Side-chain substitutions in an antibody Fv directed at an XRE family regulator

The target was an XRE family transcriptional regulator from Alphaproteobacteria.

Target sequence (residues unprefixed): MTPEQCRAARAWLNWPQDALAKAANVGVSTVRDFEAGRREPTRNNLTAMKAALETGGISFVDDEKERGIKAPRST

Starting Fv (heavy chain H:, light chain L:, each numbered sequentially): VH: EVQLVESGAEVKKPGSSVKVSCKASGGTFDSLTISWVRQAPGQGLEWMGRISLLTDTTRYAQKFQGRVTITADESTSTAYMELSSLRSEDTAVYYCARGPDTEDPHHLKYWGQGTTVTVSS VL: QSALTQPASVSGSLGQSVTISCTGTSSDFGDDGYVSWYQQHPGKAPNLMIYDSKRASGVSNRFSGSKSGNTASLTISGLQAEDEADYYCSSVTSSLKDVFGGGTKLTVL

Modelled complex:
Amino acid sequence: MTPEQCRAARAWLNWPQDALAKAANVGVSTVRDFEAGRREPTRNNLTAMKAALETGGISFVDDEKERGIKAPRST
Amino acid sequence: EVQLVESGAEVKKPGSSVKVSCKASGGTFDSLTISWVRQAPGQGLEWMGRISLLTDTTRYAQKFQGRVTITADESTSTAYMELSSLRSEDTAVYYCARGPDTEDPHHLKYWGQGTTVTVSS
Amino acid sequence: QSALTQPASVSGSLGQSVTISCTGTSSDFGDDGYVSWYQQHPGKAPNLMIYDSKRASGVSNRFSGSKSGNTASLTISGLQAEDEADYYCSSVTSSLKDVFGGGTKLTVL
């Protein structure tokens, strides 16, 4: 998960950084510094943030040609 | 002890490409995060770019955008820097370097020994 | 990409103090103003001396760093012969790229 994907996923869910921090059980500074590219999260914190966004309904797309996010349509 | 070991010196012709490797060992880091810095003879340090495998990010200095490609292989703990369309001005020592811990990619504590690339006709 | 501005050379006598300046734009220093200082002896890789005003492990307390506005300074007190080297500042730009200064040759008289 890249900083750009994290920002886009939060924006899709309409989550401020502290909402992701709460959902992932990490400090707000961990989310802020990761998204700014200032510091790298630990592997556990990165996994927790990604998992929280996935639980919120985001899927991450990372193939050889494209990177992005998607979510299911309402059923 | 953290070590960065680079590939050997290379002599290249103008218009060709060079690929320098940097193998990291001796540390317990969450991520392979490597910066590349070059130094032409008698000149200063020049940051070329950085890769982080953990966050899947790569950043390049504007000067090298379009000519430099930085990649890494986590299974071998090896980063690579490829510079294409070589000119005589690309004659330099190429260093790989990394920060003191997994969370600080900018303060370059650990340096490779440098790889001399000579571009001549 | 811009380089940070350093004097080309500075000199000082044994036992005295010298200060090396490093100047950039606000975008060159980014929001946090992180500045690192490197020492390089001939034929060797650079050695990290100062980061964010802290000394790197094993660096003498004769070395200190500071920053005011868009000017960072490295001060070396009690100059010794082995301090004769090239010195580079580095920062993180607002676009999260690293940039080096042009380097300063320190001569110990």

All structures, and all gains, losses and neutral effects, were computed estimates rather than measurements.

1. With serine in place of H:Asp30, aspartate in place of H:Ser31 and arginine in place of H:Glu103, the variant was predicted to perform better than the starting design and became the running best. H:Ser30 kept a backbone hydrogen bond to Arg43, whose salt bridge passed from H:Glu74 to H:Asp31. H:Arg103 retained the main-chain hydrogen bond with Glu40 but exchanged a salt bridge to Arg39 for a like-charge pairing. No single substitution could be credited.

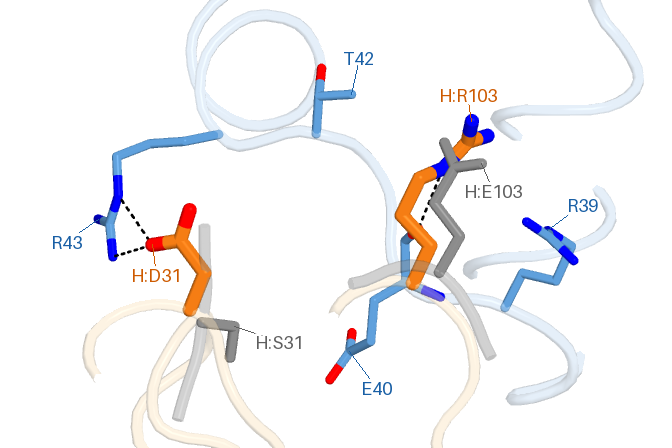
Arginine in place of H:Glu103 and aspartate in place of H:Ser31, with old side chains gray, new ones orange, and target Arg39, Glu40, Thr42 and Arg43 blue. Each close-up shows one of several predicted models, with close polar atoms joined by dashes; a bond that most other predictions lack is treated as absent in the text.

2. The outcome of isoleucine in place of H:Thr55 was a predicted gain in binding, and it was carried forward. Threonine had rested against Phe34, whereas the isoleucine backbone hydrogen-bonded to Arg67. H:Thr57 also bonded to Arg67 and H:Asp101 formed a salt bridge with Arg39, although some packing elsewhere was lost. The larger hydrophobic residue may have helped by reseating CDR-H2.

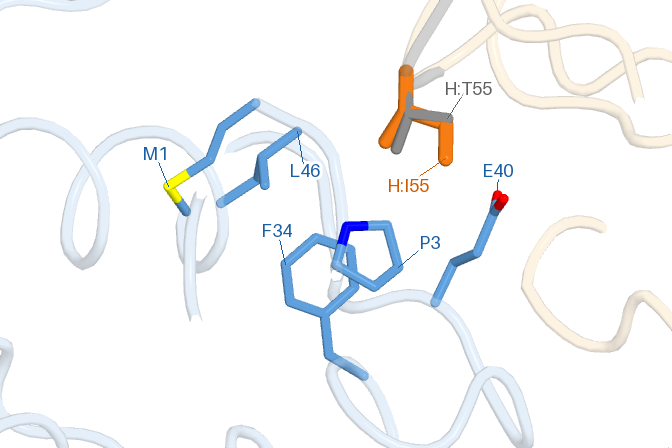
Isoleucine in place of H:Thr55, with target Met1, Pro3, Phe34, Glu40 and Leu46.

3. With aspartate in place of L:Ser94 and serine in place of L:Asp98, the complex showed improved predicted binding, and both were kept. Neither CDR-L3 position touched the target consistently, before or after. H:His106 lost its interactions with Gly37 and Arg38, and L:Leu96 its packing against Gly37, so the contacts did not explain the gain.

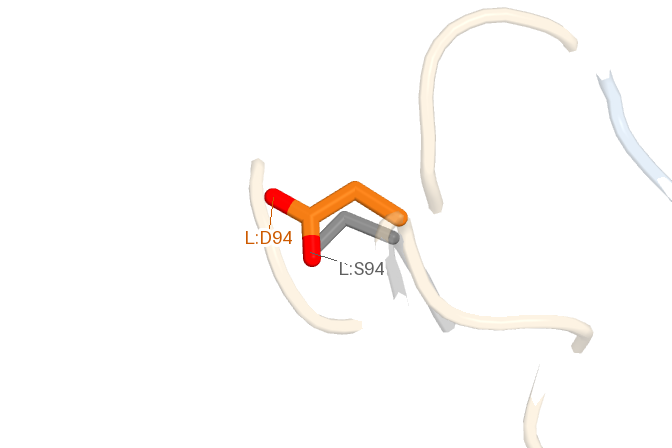
Aspartate in place of L:Ser94, with no target residue near enough to be drawn.

4. The variant with alanine in place of H:Thr33 was predicted to perform worse than the running best and was discarded. Both residues only grazed Glu40. Despite new contacts elsewhere, H:Leu54 no longer lay against Glu40, and H:Ile55 and H:Thr57 lost their hydrogen bonds to Arg67, suggesting that the threonine helped position CDR-H2.

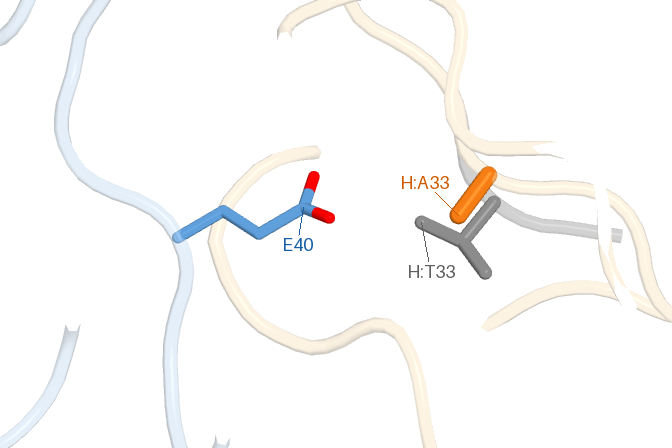
Alanine in place of H:Thr33, beside target Glu40.

5. Isoleucine in place of H:Leu54 and leucine in place of L:Tyr34 produced no real change in computed binding, and the running best stood. H:Leu54 had nestled against Glu40, Arg43 and Leu46, which isoleucine only brushed. H:Ile55 gained contact with Glu40 but lost its bond to Arg67. L:Leu34 lay against Arg38 as tyrosine had, so that contact apparently required no aromatic ring.

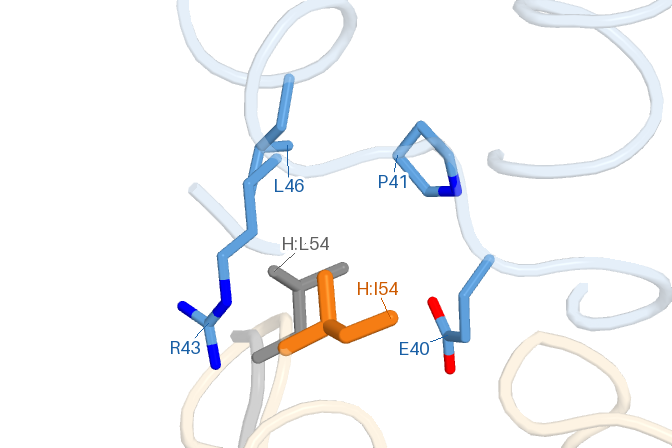
Isoleucine in place of H:Leu54, with target Glu40, Pro41, Arg43 and Leu46.

6. With aspartate in place of H:Ser30 and serine in place of H:Arg103, the complex showed greatly impaired modelled binding, and neither was retained. H:Asp30 lacked the backbone hydrogen bond to Arg43. H:Ser103 preserved the main-chain bond with Glu40 but lost arginine's packing across Arg39, Glu40 and Thr42, while H:Ile55 and H:Thr57 released Arg67. Arginine's long side chain may have outweighed its unfavorable charge, although its effect was not isolated.

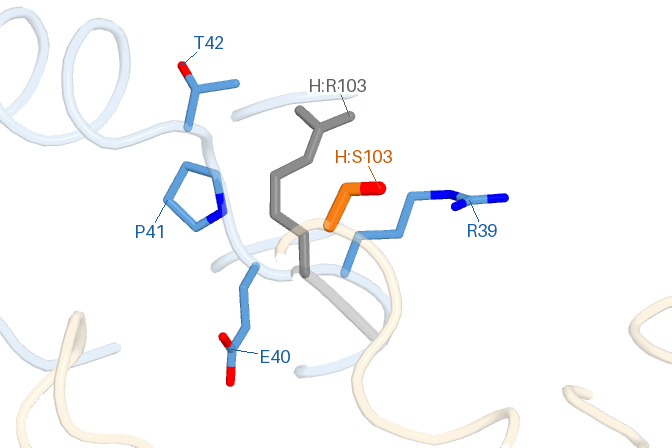
Serine in place of H:Arg103, with target Arg39, Glu40, Pro41 and Thr42.

7. The variant with tryptophan in place of H:Leu54 and glycine in place of L:Leu96 was predicted to perform far worse than the running best and was dropped. H:Leu54 had contacted Glu40, Arg43 and Leu46, and L:Leu96 had covered Pro3 and Ala36. The new complex could not be modelled reliably. Crowding by the indole and loss of nonpolar surface at the glycine were both plausible causes.

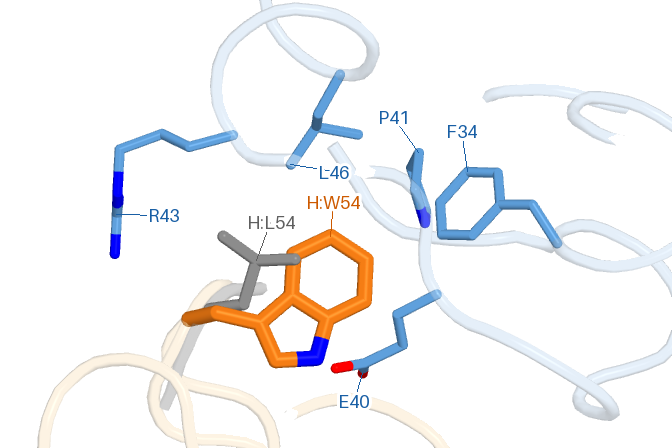
Tryptophan in place of H:Leu54, overlaid on the earlier design's pose, with target Phe34, Glu40, Pro41, Arg43 and Leu46.

8. The outcome of arginine in place of L:Asp32 and tyrosine in place of L:Asp52 was a large predicted loss of binding, and both were rejected. L:Asp32 had lain against Arg38, near the like-charged Asp33, whereas arginine contacted Ala36. L:Tyr52 touched Arg38 but could not reproduce aspartate's salt bridge to it. Removing negative charge around Arg38 probably contributed to the loss.

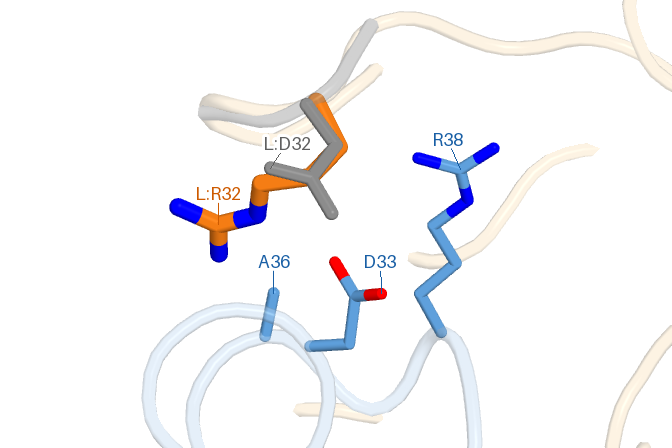
Arginine in place of L:Asp32, with target Asp33, Ala36 and Arg38.

9. With threonine in place of H:Ile55 and aspartate in place of H:Arg103, the complex showed severely impaired predicted binding, leaving the running best unchanged. Isoleucine had engaged Phe34 and Arg67, and arginine had spanned Arg39, Glu40 and Thr42, but their replacements could not be placed with confidence. The threonine reversed an earlier gain, and an acid able in principle to pair with Arg39 did not rescue the variant.

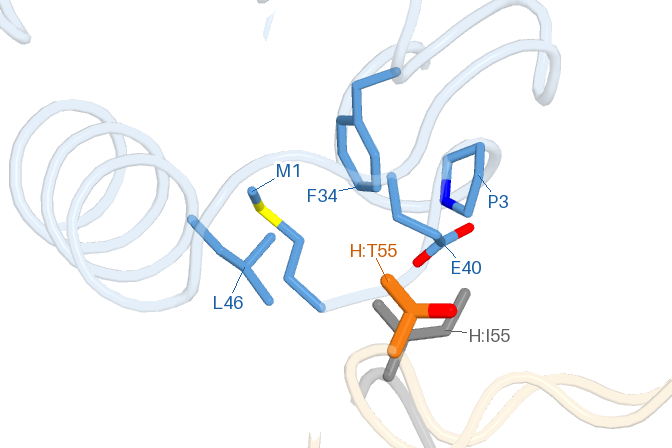
Threonine in place of H:Ile55, with target Met1, Pro3, Phe34, Glu40 and Leu46.

10. The variant with aspartate in place of H:Ser30 and valine in place of H:Ile55 was computed to perform far worse than the running best and was set aside. H:Asp30 kept the backbone bond to Arg43, and valine contacted Phe34, Glu40 and Pro41. However, H:Val55 and H:Thr57 made no hydrogen bonds to Arg67, H:Asp101 lost its salt bridge to Arg39, and H:Asp56 approached the like-charged Asp62. The added packing apparently could not offset these polar changes.

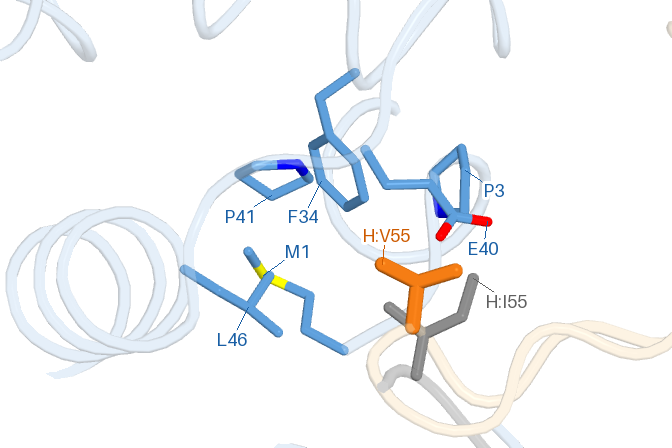
Valine in place of H:Ile55, with target residues including Phe34, Glu40 and Pro41.

11. Lysine in place of H:Thr33 brought a large loss of predicted binding and was not adopted. Threonine had made only marginal contact with Glu40, and no dependable structure emerged for the variant. Although lysine could in principle pair with that glutamate, this result and the earlier alanine suggested that the site favored threonine's size and shape.

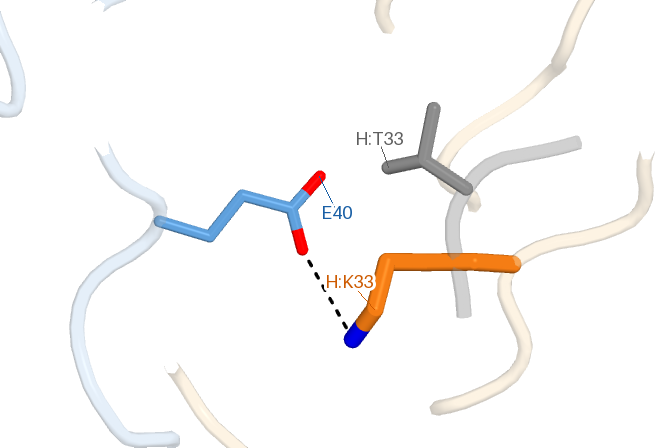
Lysine in place of H:Thr33, beside target Glu40.

12. With tyrosine in place of H:Asp56, leucine in place of H:Arg103 and arginine in place of H:Pro105, the complex showed much weaker computed binding, and none was kept. Its geometry was uncertain. The substitutions removed the carboxylate paired with Arg67, the arginine lying along Arg39, Glu40 and Thr42, and the proline set against Arg38 and Arg39. Any of these losses, or repulsion of H:Arg105 by the neighboring target arginines, might have been responsible.

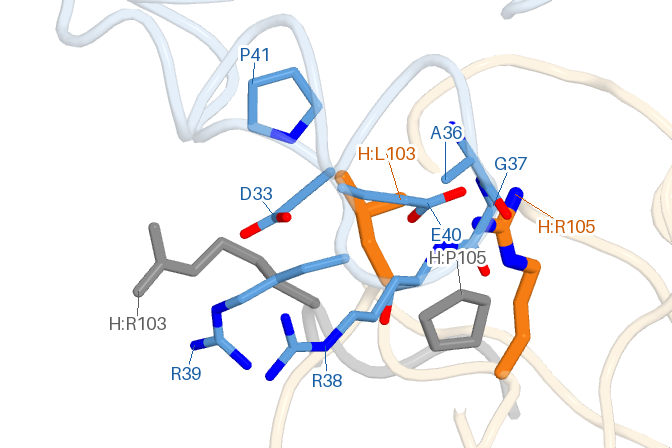
Leucine in place of H:Arg103 and arginine in place of H:Pro105, overlaid on the earlier design's pose, with target Asp33 and Ala36 through Pro41.

13. The variant with aspartate in place of L:Val92 was predicted to perform far worse than the running best and was discarded. Valine had lightly touched Ala36 and Gly37, whereas aspartate made no persistent contact, and H:His106 gained packing against Arg38. These small changes hardly explained the outcome, which may have reflected the cost of partly burying an unpaired charge.

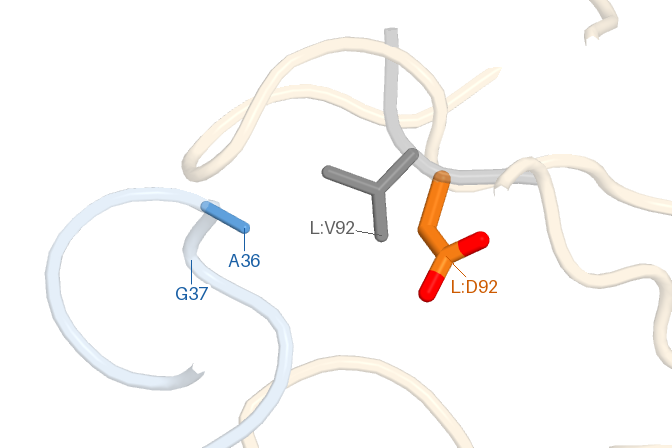
Aspartate in place of L:Val92, with target Ala36 and Gly37.

14. The outcome of lysine in place of H:Asp31, asparagine in place of H:Thr33 and tyrosine in place of H:Asp56 was a large modelled loss of binding, and the running best stood. H:Asp31 had by then only skimmed Glu40 and Arg43, and H:Thr33 only Glu40, while H:Asp56 had held Arg67 through a salt bridge and a backbone hydrogen bond. No reliable pose was obtained. Losing that salt bridge was a plausible cause, but could not be separated from the CDR-H1 changes.

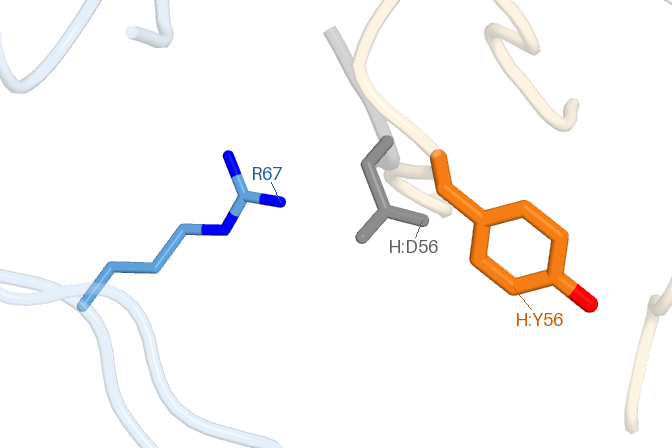
Tyrosine in place of H:Asp56, overlaid on the earlier design's pose, beside target Arg67.

15. With aspartate in place of H:Ser30, aspartate in place of H:Arg59 and isoleucine in place of H:Pro105, the complex showed sharply impaired predicted binding, and all were rejected. The serine backbone had bonded to Arg43, arginine had formed a salt bridge with Glu4, and proline had rested against Arg38 and Arg39. The new contacts could not be assigned, but H:Asp59 might have repelled Glu4, and removing proline might have loosened CDR-H3.

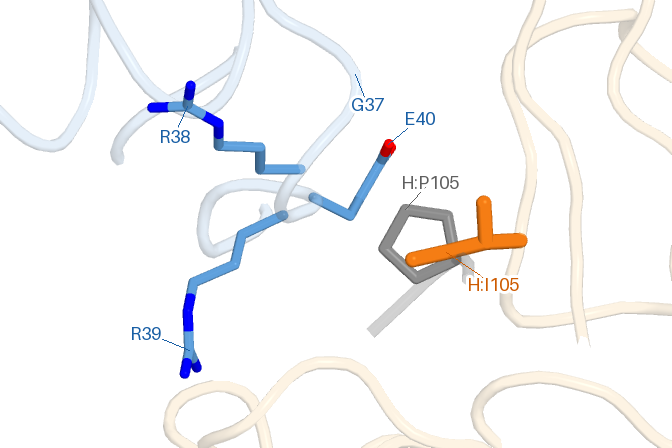
Isoleucine in place of H:Pro105, with target Gly37, Arg38, Arg39 and Glu40.

16. The variant with serine in place of H:Asp101 and asparagine in place of L:Asp52 was predicted to perform worse than the running best and was not retained. The aspartates had formed salt bridges with Arg39 and Arg38, respectively, and neither neutral replacement kept a stable contact. H:Thr33 and H:His106 gained hydrogen bonds, but H:Ile55 and H:Thr57 lost theirs to Arg67. Polarity alone appeared insufficient at one or both positions.

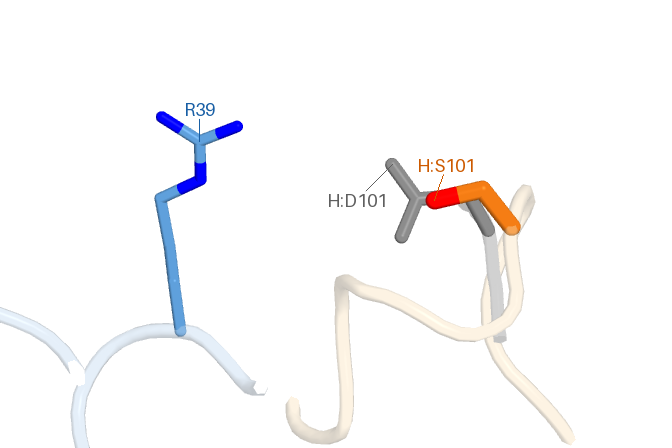
Serine in place of H:Asp101, beside target Arg39.

The best design overall was variant 3, which accumulated the substitutions of the first three variants. It was predicted to bind far better than the starting Fv, with moderate confidence in the modelled interface.

Final sequence: VH: EVQLVESGAEVKKPGSSVKVSCKASGGTFSDLTISWVRQAPGQGLEWMGRISLLIDTTRYAQKFQGRVTITADESTSTAYMELSSLRSEDTAVYYCARGPDTRDPHHLKYWGQGTTVTVSS VL: QSALTQPASVSGSLGQSVTISCTGTSSDFGDDGYVSWYQQHPGKAPNLMIYDSKRASGVSNRFSGSKSGNTASLTISGLQAEDEADYYCSSVTDSLKSVFGGGTKLTVL

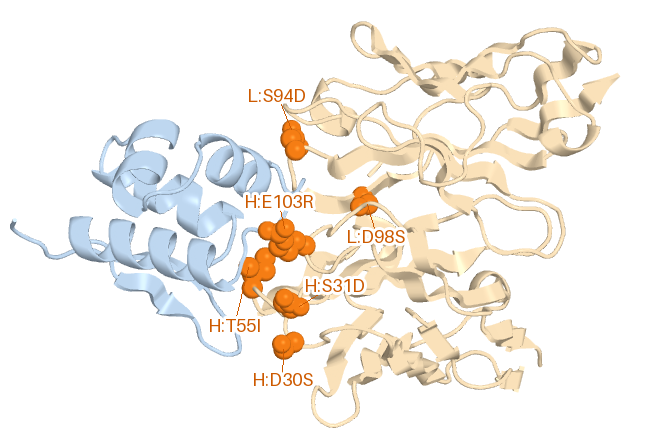
The whole final complex, with the target pale blue, the binder pale orange, and side chains that differ from the start as orange spheres.

The predictions favored a binder that met the target's arginines with acidic side chains: L:Asp52 at Arg38, H:Asp101 at Arg39 and H:Asp56 at Arg67. H:Arg59 supplied the converse pairing with Glu4. Small polar residues added hydrogen bonds, from H:Ser52 to Glu40, from H:Thr57 to Arg67 and from the backbone of H:Ser30 to Arg43.

For packing, they favored aliphatic residues, with H:Ile55 beside Phe34, H:Leu54 against Glu40, Arg43 and Leu46, H:Pro105 against Arg38 and Arg39, and L:Leu96 over Pro3 and Ala36. The long side chain of H:Arg103 appeared useful despite its proximity to Arg39. Only the preferences for H:Ile55, H:Thr33 and L:Val92 rested on single substitutions, and the latter two showed that even lightly contacting residues could matter.

The predictions disfavored alanine or lysine in place of H:Thr33 and aspartate in place of L:Val92. They also disfavored combinations that removed the acids facing the target's arginines, shortened H:Ile55 or H:Arg103, replaced H:Pro105, or exchanged the interface leucines for much larger or smaller residues.